Mutating a minibinder against a BON domain-containing protein

The binder covered a mostly helical surface on a BON domain-containing protein from Chitinophagaceae, possibly one domain of a longer chain. Along this surface, hydrophobic side chains lay among charged ones, with a loop and a strand at one edge. All structures and binding outcomes described here were computed rather than measured, and may be mistaken.

Target sequence: MAKLDEKDAARLRAHEDQKIEQEINRKLSAVMAWDTSDIQITIHDGTVLLEGTVADTKAAEQTVLVVFTVRGVRKIENKIRIRRERMASTVSRSDSDFTSMSDEDQEKDKDE

Starting binder, 70 residues: SEDDEELRSLRRLLVRIARMLYKEARKKKKAPKDKEFIERFLERIKSGSREKLEEIKEELRDIVAAFLED

This is the structural model for those sequences.
């Protein structure tokens, strides 16, 4: 039945992970719309860990979408941080203000 | 139990991808404002067996690839 031993299975998984990593790096290097240069990728058994920073939440989401398109990816752990927190930099911290920011952005349920 | 966790992780991934796509499609006015469409899709993910989830994953991969080419 199966003569495959654990060493052969591990070798196959490592080979698959290496192919996944190469493809992710190739796709991210081709991205022109946002800065992907500070993203670190670690892959184990098809689970992709994304770390590092990007400029805003949209860039992080689109990075996840790019990674999702790579065949063999089984799970994505997104730990990318957003560098642009400084947009709230006038802060004073939370109290800064103010108001409402309008928000439609909020999710939804809140209704308006 | 580890299988259950993996299945839960797969559902969470697919839900996240589907919501991101819907949000972007709404910004481009390419998806209906009525949320029923996305809610039915999410229900398929939440109630699907592992085999169905793998099919949905492939479906989403194709949709995402098309979205990114735009």
């Amino acid at each position: 039945m199966a003569k495959l031993d654990e060493k052969d299975a591990a070798r196959l998984r490592a080979h698959e992970d290496q192919k996944i990593e190469q493809e992710i790096n190739r796709k991210l290097s081709a991205v022109m719309a946002w800065d992907t240069s500070d993203i670190q990728i670690t892959i184990h058994d098809g689970t992709v860990l994304l770390e590092g920073t990007v400029a805003d939440t949209k860039a992080a989401e689109q990075t996840v979408l790019v990674v999702f398109t790579v065949r063999g990816v089984r799970k994505i752990e997104n730990k990318i941080r957003i560098r642009r927190e400084r947009m709230a930099s006038t802060v004073s911290r939370s109290d800064s203000d103010f108001t409402s920011m309008s928000d439609e952005d909020q999710e939804k349920d809140k209704d308006e | 139990s580890e299988d259950d966790e993996e299945l839960r992780s797969l559902r969470r991934l697919l839900v996240r991808i589907a919501r991101m796509l819907y949000k972007e499609a709404r910004k481009k006015k390419k998806a209906p404002k009525d949320k029923e469409f996305i809610e039915r899709f999410l229900e398929r993910i939440k109630s699907g067996s592992r085999e169905k989830l793998e099919e949905i994953k492939e479906e989403l991969r194709d949709i995402v690839a098309a979205f990114l080419e735009d």

The binder faced the target with its first and third helices. A script chose the mutations, all in the binder, and each variant was built on and compared with the best design so far, called the template.

M20I, in the first helix, was expected to give a stronger binder and became the template. Like the methionine, isoleucine rested against target E61, V64 and L65. With the partners unchanged, the gain may have come from filling the same space with a branched, less flexible side chain.

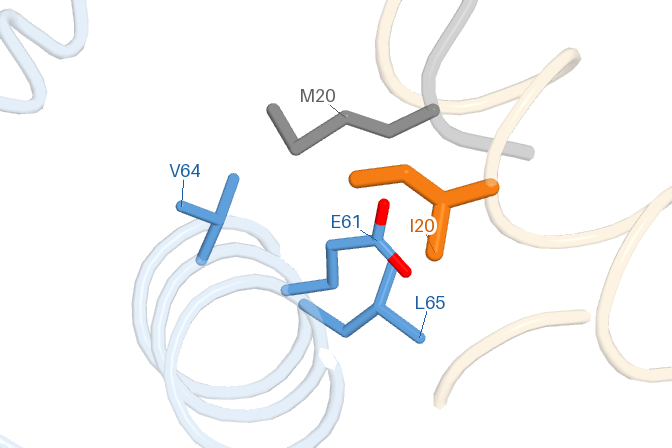
M20I beside target E61, V64 and L65, with the old side chain in gray, the new one in orange and target residues in blue. Only one of the repeated predictions is pictured each time, with dashes for its possible hydrogen bonds; the description keeps to bonds found in a majority of the models.

R12F/L13Y/R61A was predicted to bind much more weakly. F12 removed a positive charge near target K75 but found no partner, while Y13 kept the leucine's contacts with target F68 and I76 and added K75. In the third helix, A61 touched target F68 but gave up T69 and R71. Binder S9 gained a hydrogen bond to target K75, and binder I17 lost target L65. The lost packing may have mattered, though no single mutation could be blamed.

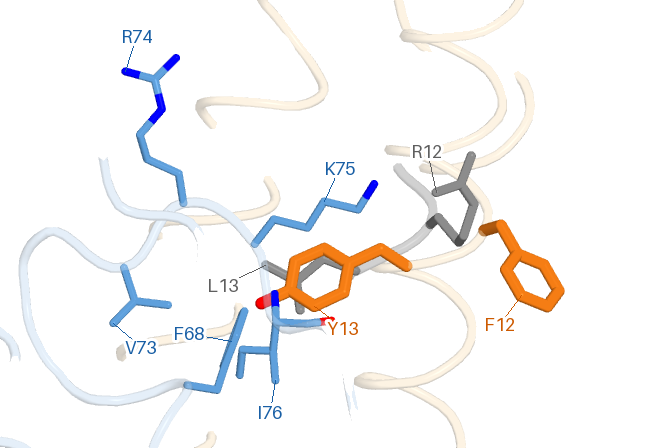
L13Y and R12F near target F68, K75 and I76.

For S9R/E24D/V64I, the expectation was a far weaker binder. R9 pressed against target K75, bringing two positive charges together, whereas the shorter D24 withdrew from the like-charged target E61. Binder I64 met target L65, F68 and T69 just as valine had. Repulsion at position 9 or crowding at 64 could explain the result.

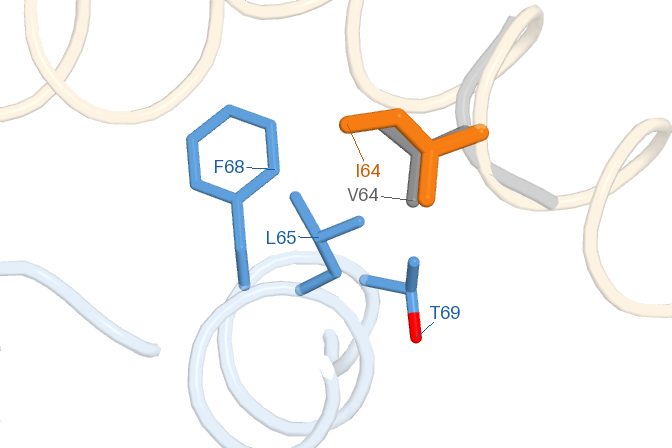
V64I against target L65, F68 and T69.

I17T/K27M yielded an expected stronger binder and was carried forward. The smaller T17 stayed on target F68 but let go of L65. M27 had no lasting contact, yet it removed a lysine that had sat near target K58. Relief of that repulsion was a plausible benefit, although neither mutation was tried alone.

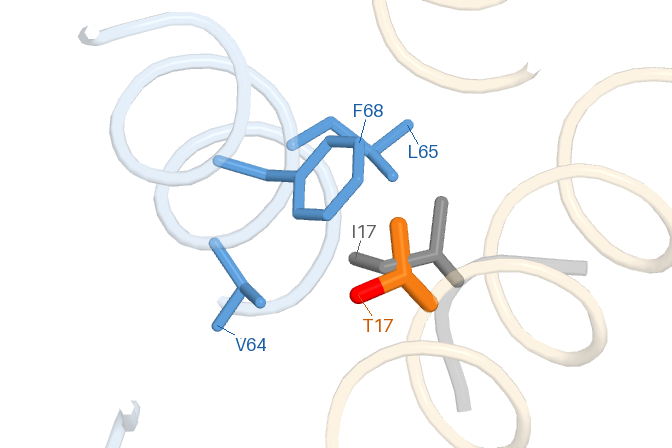
I17T near target V64, L65 and F68.

With R61K/F67L/L68Q, all in the third helix, predicted binding fell sharply. K61 touched target F68 instead of T69 and R71, L67 lost target L65, and the polar Q68 left target L65 and only grazed V66. Binder E24 traded its closeness to target E61 for a hydrogen bond to Q62, but binder E58 lost its salt bridge to target R71 and binder V64 lost target F68. Stripping cover from the hydrophobic patch probably contributed.

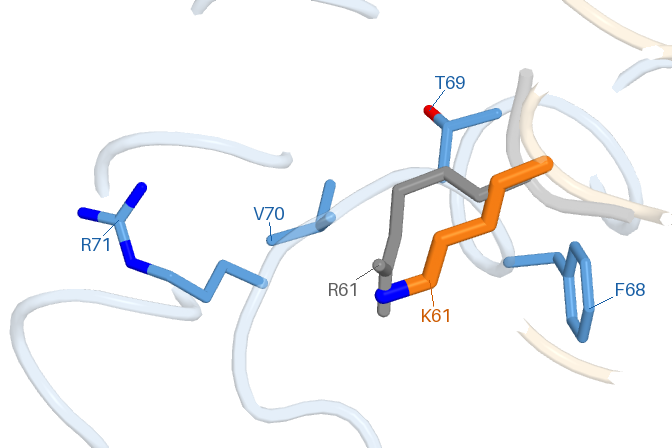
R61K near target F68, T69 and R71.

K57Q/L60Y/R61I was expected to be a much weaker binder. Q57 preserved the lysine's contact with target F68 and its hydrogen bond to the backbone of target V73. I61 kept target T69 and R71 and added F68, while binder D62 gained a salt bridge to R71. However, Y60 only brushed target F68, and binder F67 came off target L65, suggesting that the gains did not make up for poorer hydrophobic packing.

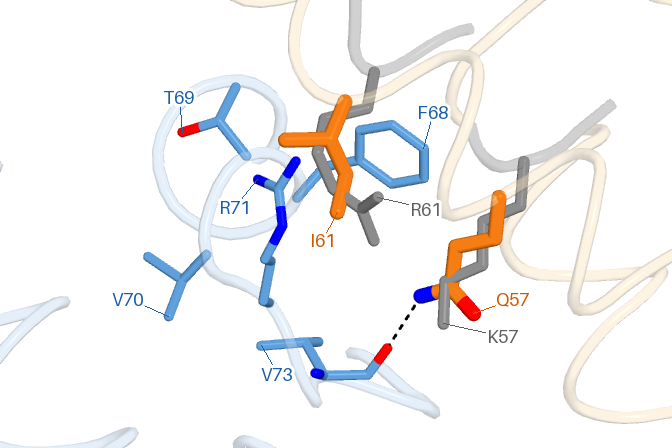
R61I and K57Q near target F68, T69, R71 and V73.

L13H alone made for a far weaker binder in the prediction. Histidine still reached target F68 and I76 and also touched K75, so lost contacts were not the explanation. A flat, polar ring presumably suited this hydrophobic spot less well than leucine did.

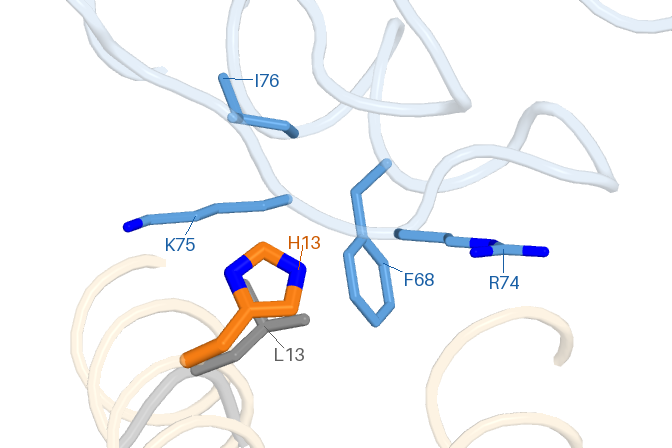
L13H near target F68, K75 and I76, with the old binder laid onto the new pose.

I20F/E58W/L60F was also expected to bind far more weakly. The template's I20 had sat against target E61, V64 and L65, its E58 had paired with target R71, and its L60 had leaned on target F68. The variant could not be placed reliably on the target, so its contacts were unknown. The bulky rings may simply not have fitted.

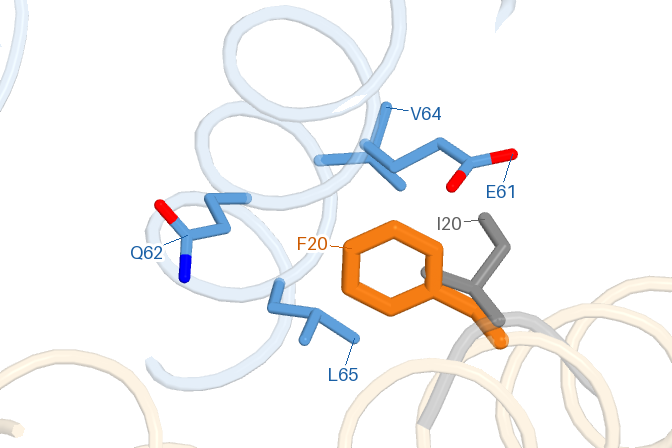
I20F near target E61, V64 and L65, with the variant laid onto the earlier design's pose.

E24M/K52Q/A65E was expected to be a stronger binder and took over as the template. M24 removed a negative charge beside target E61 and lay along K58, E61 and Q62, whose side chains have carbon stretches that methionine can cover. Position 52 stayed out of contact. E65 settled against target T69, which alanine had scarcely reached, and binder R61 gained a hydrogen bond to that residue's backbone. Both reduced repulsion and added packing may have helped.

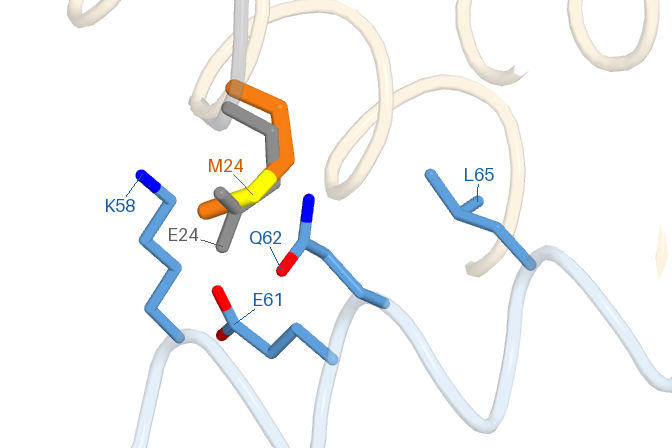
E24M beside target K58, E61 and Q62.

R16K left predicted binding about the same, and the template was kept. The arginine had only skimmed target I76 and the lysine made no persistent contact, so little seemed to be at stake.

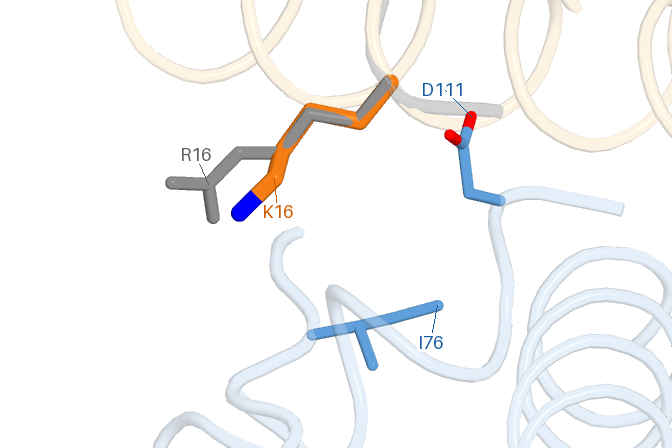
R16K near target I76 and D111.

From K23R/A25M/I63M came an expected stronger binder, which became the template. R23 kept the salt bridge to target E61, though not the lysine's packing against it. Positions 25 and 63 were clear of the target before and after. The contacts did not explain the gain.

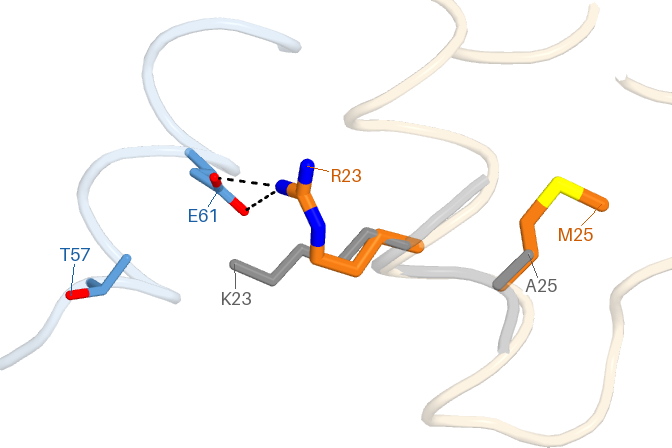
K23R and A25M near target T57 and E61.

E6D/S9A was expected to be neither a stronger nor a weaker binder and was not adopted. D6 retained the salt bridge to target R74. A9 rested on target K75, where serine had lightly touched both R74 and K75, and binder R16 picked up target D103. These small rearrangements appeared to count for little overall.

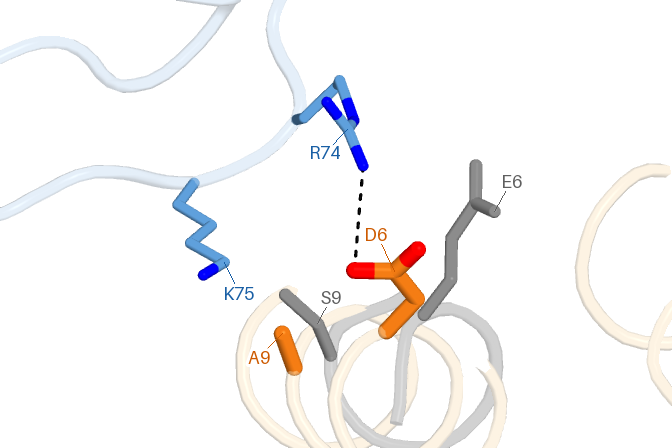
E6D and S9A beside target R74 and K75.

I20H produced a much weaker predicted binder. Where isoleucine had sat firmly against target E61, V64 and L65, histidine made only glancing contact. Together with M20I, this suggested that both shape and hydrophobic character mattered here.

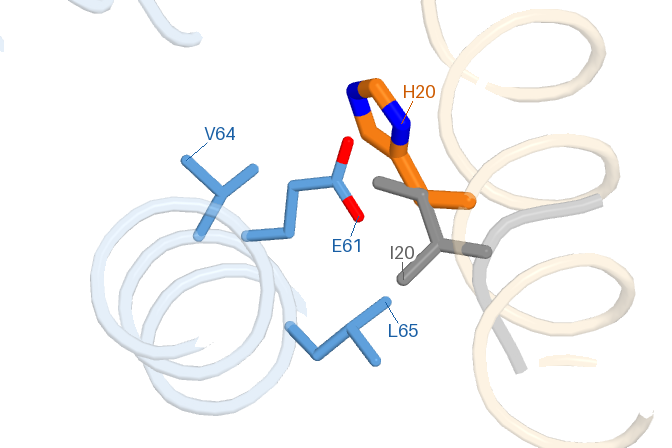
I20H beside target E61, V64 and L65.

A far weaker binder was expected from L13T/L21I/M27H. T13 kept target F68 but lost I76, I21 loosened the leucine's hold on target L65, and H27 lost the contact that M27 had by now formed with target K58. The binder shifted, and its F67 left target L65. Packing had thinned along the first helix, a likely cause of the decline.

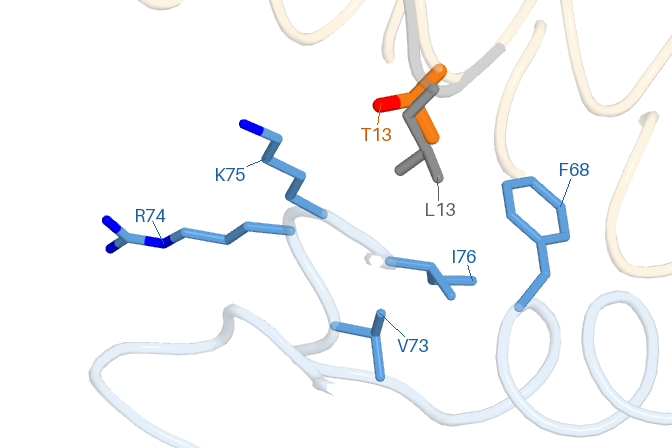
L13T near target F68, K75 and I76.

E6S made no real difference to expected binding, so the template stood. Serine gave up the salt bridge to target R74 and only just reached that residue. This ion pair at the edge of the interface was apparently dispensable, perhaps because water competed for both charges.

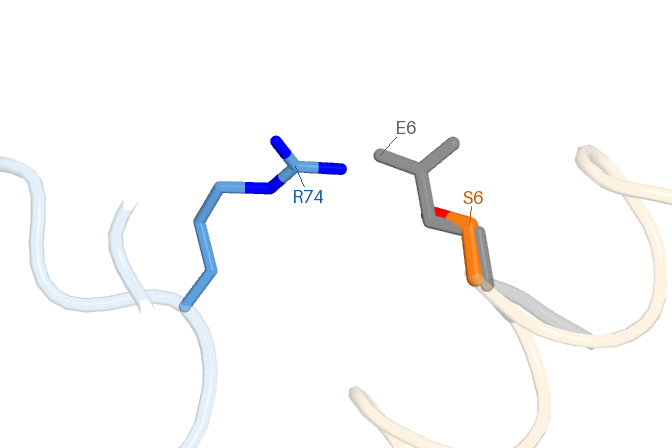
E6S near target R74, with the old binder laid onto the new pose.

K57F/V64L/F67T was predicted to be a much weaker binder. F57 stayed on target F68, but its side chain could not hydrogen bond to the backbone of target V73. L64 kept target L65, F68 and T69, while T67 lost L65. As the binder moved, its I20, L21 and M24 lost target V64, L65 and K58 respectively. New contacts, from binder M24 to target L65 and from binder R61 to the backbone of target F68, seemingly did not compensate.

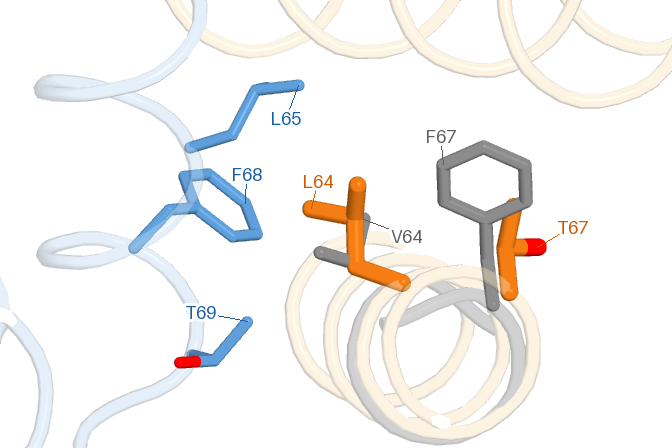
V64L and F67T near target L65, F68 and T69, with the old binder laid onto the new pose.

L13R/L60I lowered expected binding greatly. R13 left target F68 and I76 to lie on K75 and hydrogen bond to the backbone of R74, while I60 remained on target F68. Binder I20, L21 and M24 again lost target V64, L65 and K58. As with the other replacements of L13, a more polar side chain may have fitted poorly, though L60I could have contributed.

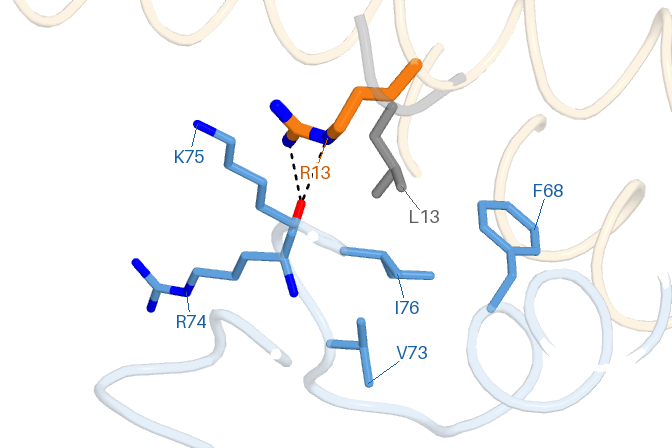
L13R near target F68, R74, K75 and I76.

R12E was expected to bind about as well as the template and was not kept. The arginine had made faint contact with target E107 and D109, and glutamate had no regular partner. That a charge reversal mattered so little suggested a peripheral position.

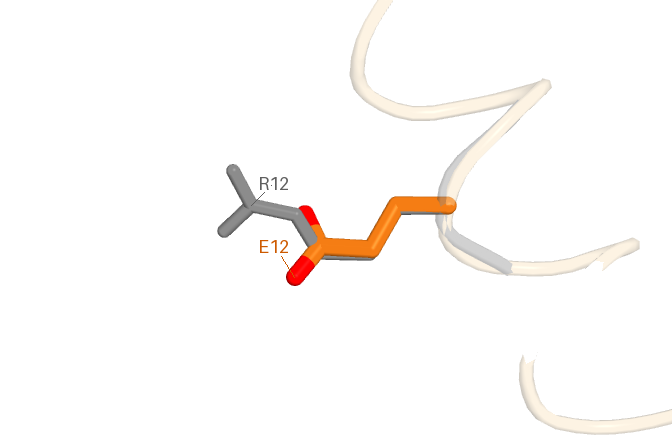
R12E, with the old binder laid onto the new pose and no target residue close enough to be drawn.

The best design carried I17T/M20I/K23R/E24M/A25M/K27M/K52Q/I63M/A65E. It was expected to be a far stronger binder than the starting design, and its interface was predicted with confidence.

Final binder: SEDDEELRSLRRLLVRTARILYRMMRMKKKAPKDKEFIERFLERIKSGSREQLEEIKEELRDMVEAFLED

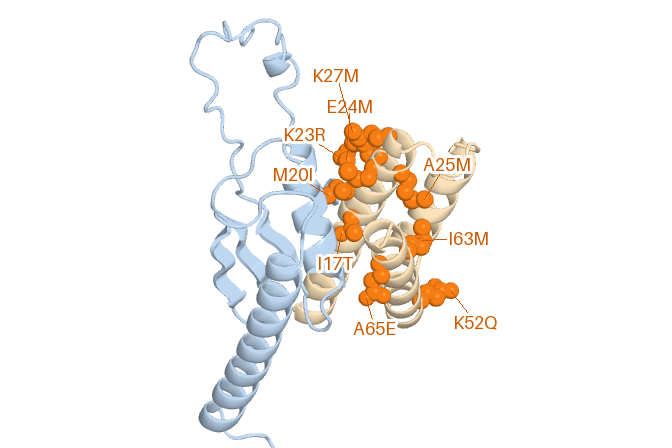
The whole final complex, with the target in pale blue, the binder in pale orange and side chains that differ from the start as orange spheres.

The predictions favored close hydrophobic cover of target L65 and F68 and their neighbors. The clearest preferences were for leucine at binder position 13, against target F68 and I76, and isoleucine at 20, against target E61, V64 and L65. Binder L14, T17, L21, L60, V64, F67 and L68 completed that cover, though the evidence for them came from contacts or combined mutations.

Around this patch, the favored design had methionines at binder positions 24 and 27, avoiding like charges beside target E61 and K58. It kept binder R23 paired with target E61, binder E58 with target R71, binder K57 bonded to the target V73 backbone, and binder R61 and E65 against target T69. Binder positions 6, 12 and 16 tolerated the mutations tried singly there. The predictions argued against histidine at 13 or 20 and, less directly, against other polar residues at 13, new bulky rings in the central interface, and smaller or more polar replacements for binder F67 and L68.